# Substitutions in a minibinder against a rubrerythrin diiron-binding domain-containing protein

The target was a bacterial rubrerythrin diiron-binding domain-containing protein.

Target sequence: MEAPARSEDAMPATRTSQQWWEETRKEPARLVAWLLDQYRGEATAAGRIEGLRDTYAQGDAKARRILTVIAAQERQHARWVGDLLRARGLEPAVQDKAERYWEQPLAAIQDLESGCAVGAHAERMRLERIEVIASDPEAPEDVRAVFRRILPQERFHERAFRALAGATALEATRGAHELGRTVLGLSP

Starting binder sequence: VSEDVLYQIRDILRVLEETDEVLSMTDAEVVERLKQNPDALEVVRLAQAGDWEAAQALFERLIAQ

Here is the predicted structure of the unmutated complex.
Amino acid sequence: MEAPARSEDAMPATRTSQQWWEETRKEPARLVAWLLDQYRGEATAAGRIEGLRDTYAQGDAKARRILTVIAAQERQHARWVGDLLRARGLEPAVQDKAERYWEQPLAAIQDLESGCAVGAHAERMRLERIEVIASDPEAPEDVRAVFRRILPQERFHERAFRALAGATALEATRGAHELGRTVLGLSP
Amino acid sequence: VSEDVLYQIRDILRVLEETDEVLSMTDAEVVERLKQNPDALEVVRLAQAGDWEAAQALFERLIAQ
Repeated sequence: MEAPARSEDAMPATRTSQQWWEETRKEPARLVAWLLDQYRGEATAAGRIEGLRDTYAQGDAKARRILTVIAAQERQHARWVGDLLRARGLEPAVQDKAERYWEQPLAAIQDLESGCAVGAHAERMRLERIEVIASDPEAPEDVRAVFRRILPQERFHERAFRALAGATALEATRGAHELGRTVLGLSP
Repeated sequence: VSEDVLYQIRDILRVLEETDEVLSMTDAEVVERLKQNPDALEVVRLAQAGDWEAAQALFERLIAQ
């Protein structure tokens, strides 16, 4: 049996969001694997955001209200992605997988500002992919429709997190975010 | 009214009215509560019409009050 020398093993260490999407949409198994990852991300994000609210936003009614909205919208996104999985014959489930991206960013959270800065970086990274999918006429129609609904909400999340974080926290957490992106093989 | 829409209605009402009361209401009570909140009703109407950008923009204005 020959050793697997696949083309993906010879690929560059990083790839653009568009290159990633074109590879993913063409292979049903890759699309499903990514939808499972997306579902896990959405389903777990709500609890992390509520934890940030409950731990660091006590006494800050406006921040608490904004974080409550974001968490609710993440749960809504999880329900929509769950529907995409069911349409493909799968029951949505949170996979037990290592949190590779999150290891460094979560360690950087010490207050509301650093938590929101981590959130802002993560939302910016998610927007890079969502914008590609939502604009692709070759995407499966149900997938594109879901991500067109998600897009304005994720733009709000990024803006809101950035505003709550402030410039100092955004800069202080940038290194941890860039380490997480490198672990995922994403270009800056 | 689908189950996803009922979740959306509860989420909008909970945030705009600043109460968790809707989480313990029946589906029928939630729909009736929505009819009594013109701002929330308009957000839901825009979303159901497929204008998710307008729905989100209105929602942002309402939560900023």

All structures and effects described here were predicted computationally, and none was measured by experiment.

## 1. Position 56, histidine

Q to H at position 56, in the binder's fifth helix, was predicted to weaken binding greatly. The glutamine had hydrogen-bonded to target Q73 while lying against P152, Q153 and F156. With histidine, no reliable placement of the binder emerged. A rigid ring probably could not reproduce the reach and geometry of the flexible amide. The starting design remained the incumbent.

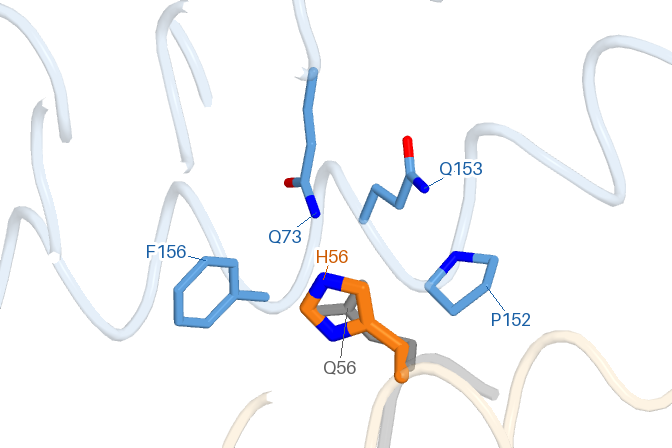
Q to H at position 56 beside Q73, P152, Q153 and F156, with the old side chain gray, the new one orange and target residues blue. Each close-up shows one of several predicted models, with close polar atoms joined by dashes; a bond that most other predictions lack is treated as absent in the text.

## 2. Position 11, threonine

Predicted affinity was higher with D to T at position 11, in the first helix. Both residues rested on target A72, but threonine offers that small nonpolar patch a methyl group and no charge, plausibly a better match. Nearby, binder Y7 gained a hydrogen bond to the A72 backbone and contact with Q76. Binder D4 lost its hydrogen bond to W80 and came near the like-charged D83. This design became the incumbent, and T11 was carried forward.

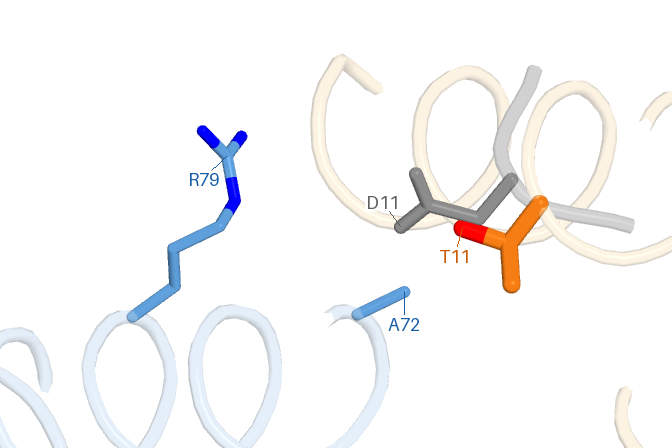
D to T at position 11, with target A72 and R79.

## 3. Position 18, glycine

E to G at position 18 left predicted binding essentially unchanged. The glutamate, in the loop after the first helix, had leaned on target R65, whereas glycine made no lasting contact. That interaction apparently contributed little, and the incumbent stood.

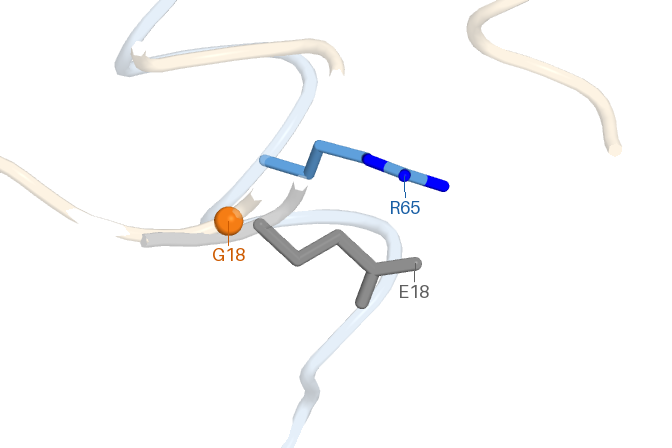
E to G at position 18, with target R65.

## 4. Position 59, methionine

With F to M at position 59, the design was predicted to bind worse. Methionine still met target V69 from the fifth helix, as phenylalanine had, so the contacts gave no clear explanation. A broad, rigid ring may cover the valine better than a flexible chain. F59 was kept.

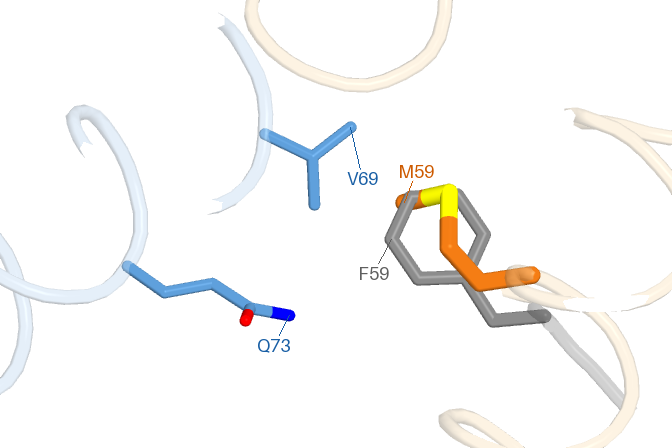
F to M at position 59, with target V69 and Q73.

## 5. Position 59, arginine

F to R at position 59 was far inferior by the score. The hydrophobic contact of phenylalanine with target V69 gave way to a complex that could not be modelled with confidence. Burying a charge against valine would be costly, which may explain why arginine fared worse than the nonpolar methionine.

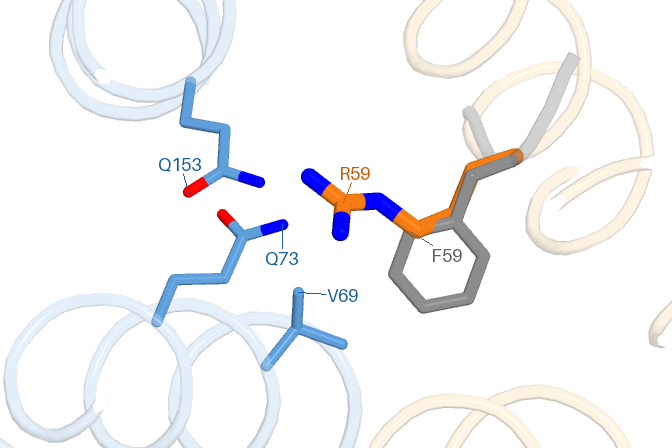
F to R at position 59, laid onto the earlier design's pose, with target V69, Q73 and Q153.

## 6. Position 56, asparagine

Q to N at position 56 lowered predicted affinity sharply. Asparagine keeps the amide but is one methylene shorter. It touched only target Q153, giving up the hydrogen bond to Q73 and the packing against P152 and F156. The amide seemed useful only if it could reach far enough.

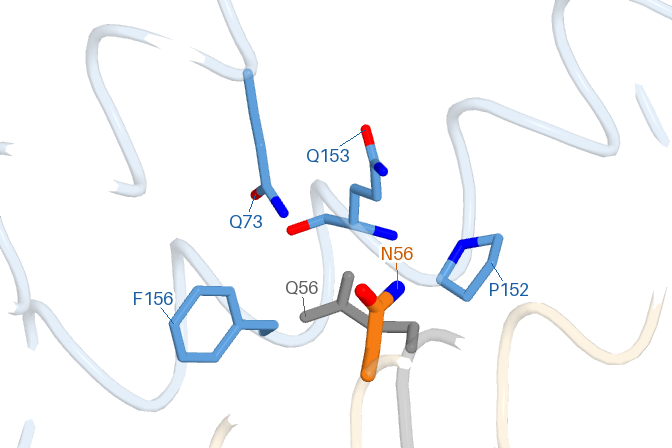
Q to N at position 56, with target Q73, P152, Q153 and F156.

## 7. Position 56, arginine

The substitution of Q to R at position 56 was predicted to weaken binding, though less severely than histidine or asparagine. Arginine lay against target P152 but lost Q73, Q153 and F156. Its long, flexible chain may have been easier to accommodate, yet it could not replace glutamine's fit. Q56 stayed.

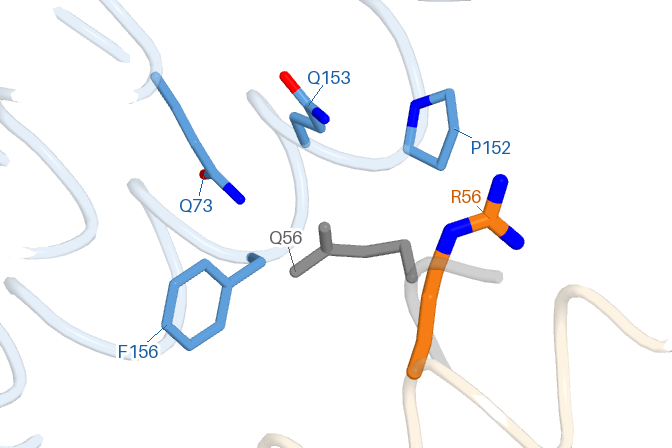
Q to R at position 56, with target Q73, P152, Q153 and F156.

## 8. Position 14, tyrosine

R to Y at position 14, in the first helix, gave a design predicted to bind much worse. The arginine had sat near target R53, a seemingly unfavorable pairing of positive charges, and tyrosine instead settled on T68. The backbone hydrogen bond from binder V15 to R65 also disappeared, but the contacts did not readily explain so large a loss. The incumbent kept R14.

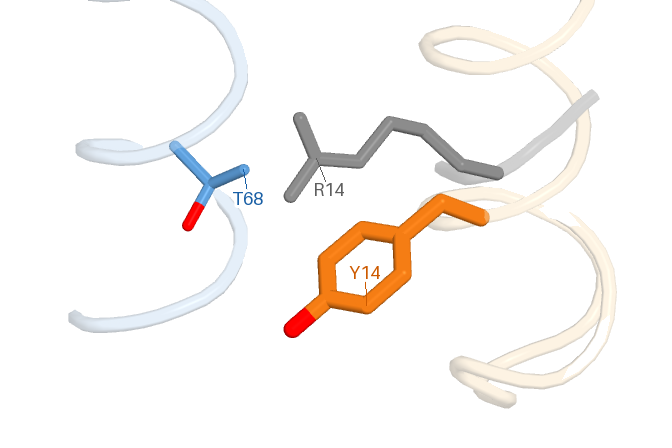
R to Y at position 14, with target T68.

## 9. Position 4, glycine

Predicted affinity was lower after D to G at position 4, near the start of the first helix. The aspartate had formed a salt bridge with target R79, albeit close to the negative D83. Glycine only grazed R79. Losing the polar side chain, and perhaps some helix stability, seemed to outweigh any relief from repulsion.

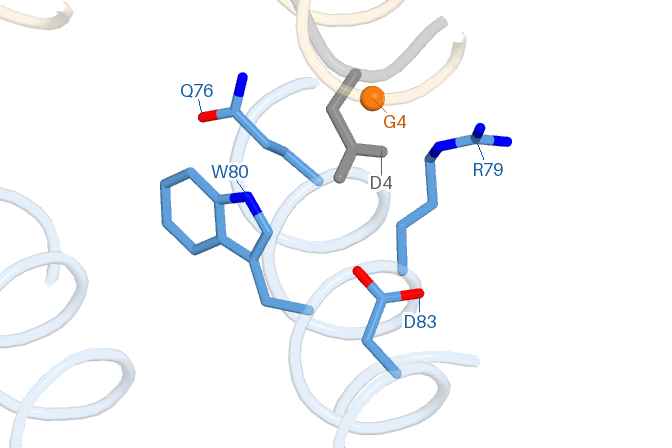
D to G at position 4, with target Q76, R79, W80 and D83.

## 10. Position 60, aspartate

E to D at position 60, in the fifth helix, was inferior by the score. Both acids packed against target F156 and paired with R159. At the other end of the interface, however, binder D4 exchanged its R79 salt bridge for contacts with Q76 and W80. The shorter side chain may have shifted the binder slightly to preserve its own pairing.

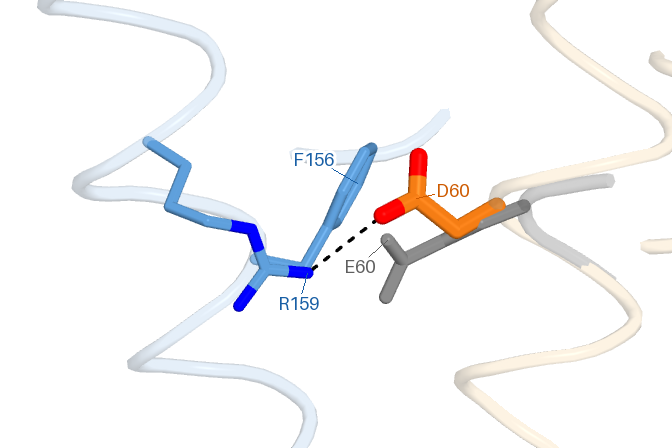
E to D at position 60, with target F156 and R159.

## 11. Position 60, arginine

E to R at position 60 was predicted to weaken binding drastically. Glutamate had paired with target R159 and lain on F156, but the arginine variant had no dependable bound arrangement. Reversing the charge presumably turned the attraction to R159 into repulsion.

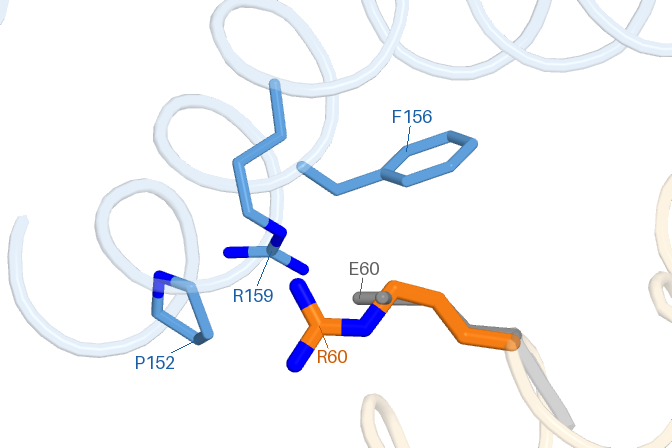
E to R at position 60, laid onto the earlier design's pose, with target P152, F156 and R159.

## 12. Position 7, glutamate

For Y to E at position 7, predicted affinity was much lower. From the first helix, tyrosine had hydrogen-bonded to the backbone of target A72 and stacked against Q76. Glutamate gave up both and formed a salt bridge with R79. The new ion pair was apparently a poor exchange for a ring that both covered surface and positioned a hydroxyl. Y7 was retained.

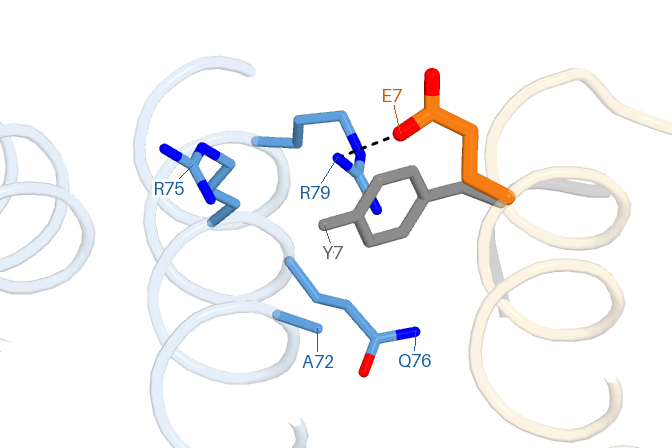
Y to E at position 7, with target A72, R75, Q76 and R79.

## 13. Position 15, glycine

V to G at position 15 was predicted to strengthen binding. Valine, late in the first helix, had packed against target V69 and made a backbone hydrogen bond to R65, while glycine scarcely met either. Meanwhile, binder D4 gained hydrogen bonds to Q76 and W80. Removing the branched side chain may have let the helix settle better along its length. This design, carrying T11 and G15, became the incumbent.

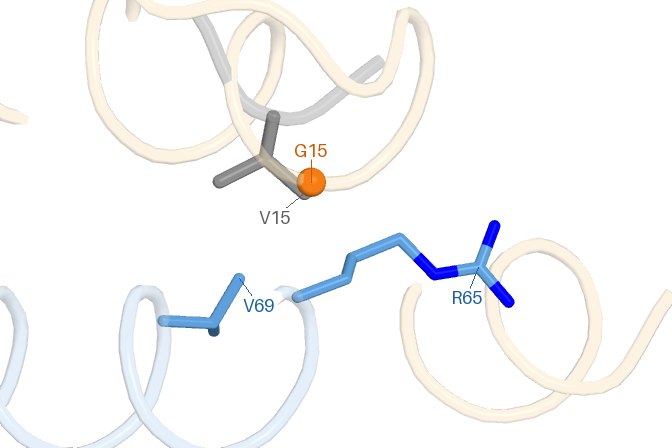
V to G at position 15, with target R65 and V69.

## 14. Position 52, tyrosine

W to Y at position 52 made no appreciable difference to predicted affinity. Tryptophan, in the fifth helix, had touched target W80 and R149, and the smaller ring kept only R149. New salt bridges, from binder D4 to R149 and from binder E53 to R155, may have compensated. The incumbent was unchanged.

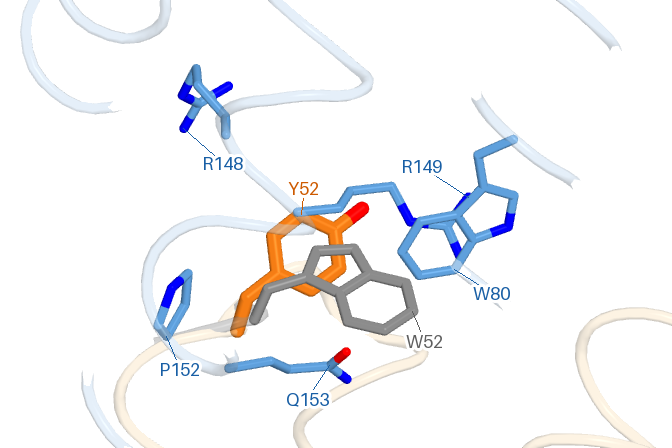
W to Y at position 52, with target W80, R148, R149, P152 and Q153.

## 15. Position 60, methionine

The design with E to M at position 60 was predicted to bind far worse. Methionine preserved the packing on target F156 but could not form the salt bridge with R159. Binder Q56 also lost its hydrogen bond to Q73, and W52 its contact with W80. Taken with aspartate and arginine, this suggested that both the charge and the length of E60 helped to seat the fifth helix.

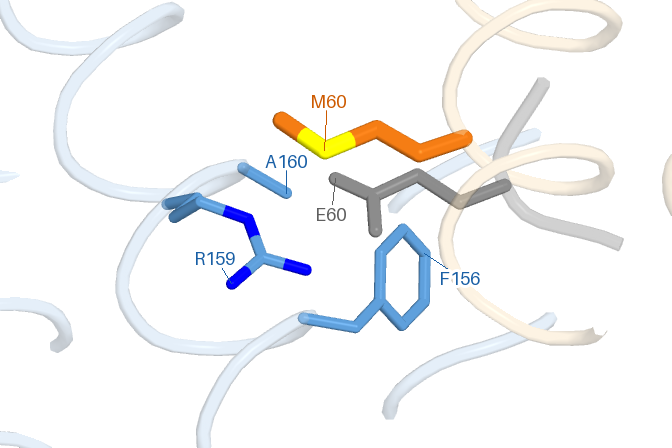
E to M at position 60, with target F156, R159 and A160.

## 16. Position 11, asparagine

T to N at position 11 was about level with the incumbent by the score. Asparagine still rested on target A72 and added a hydrogen bond to its backbone, but binder Y7 lost its own bond to that backbone, and D4 lost those to Q76 and W80. Gains and losses appeared to cancel, and T11 stayed. Asparagine's showing suggested that removing the original charge mattered more than adding threonine's methyl group.

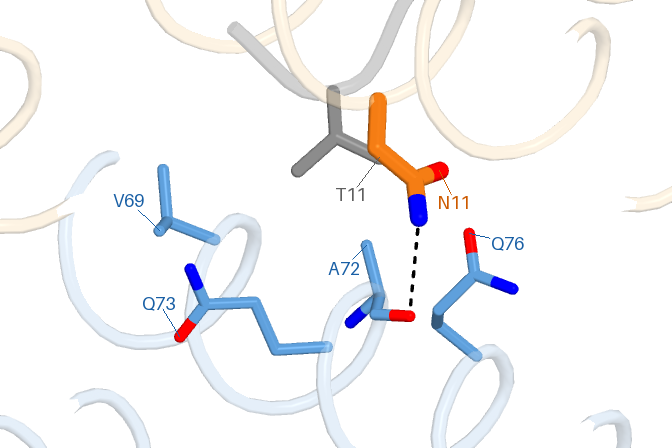
T to N at position 11, with target V69, A72, Q73 and Q76.

## What this target wants from a binder

The best design combined D to T at position 11 with V to G at position 15. It was predicted to bind far better than the starting design, with a confidently modelled interface.

Final binder sequence: VSEDVLYQIRTILRGLEETDEVLSMTDAEVVERLKQNPDALEVVRLAQAGDWEAAQALFERLIAQ

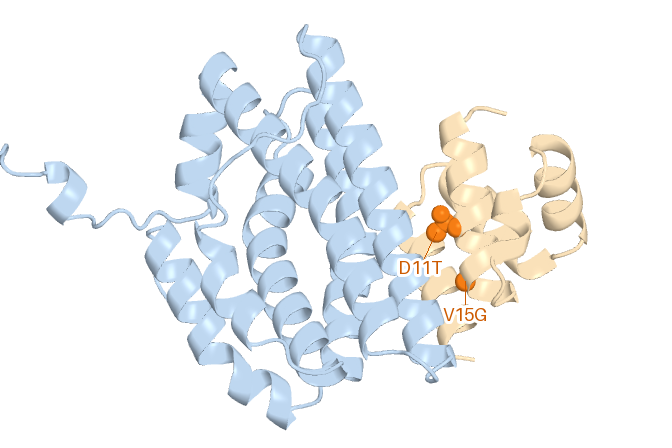
The final complex, with the target pale blue, the binder pale orange and the side chains that differ from the start as orange spheres.

On the binder's fifth helix, the predictions favored glutamine at 56 to reach target Q73 and fit against P152, Q153 and F156, phenylalanine at 59 to cover V69, and glutamate at 60 to pair with R159. Either tryptophan or tyrosine served at 52, beside R149.

On the first helix, they favored tyrosine at 7 against target A72 and Q76, a small uncharged residue at 11, and glycine over valine at 15. Aspartate at 4 was preferred to glycine, and in the final model it engaged Q76 and W80. Arginine at 14 was preferred to tyrosine despite the nearby R53, while the side chain at 18 appeared dispensable.

The predictions argued against altering Q56, placing a charge against target V69, shortening, neutralizing or reversing the acid at 60, and trading the ring of Y7 for a salt bridge.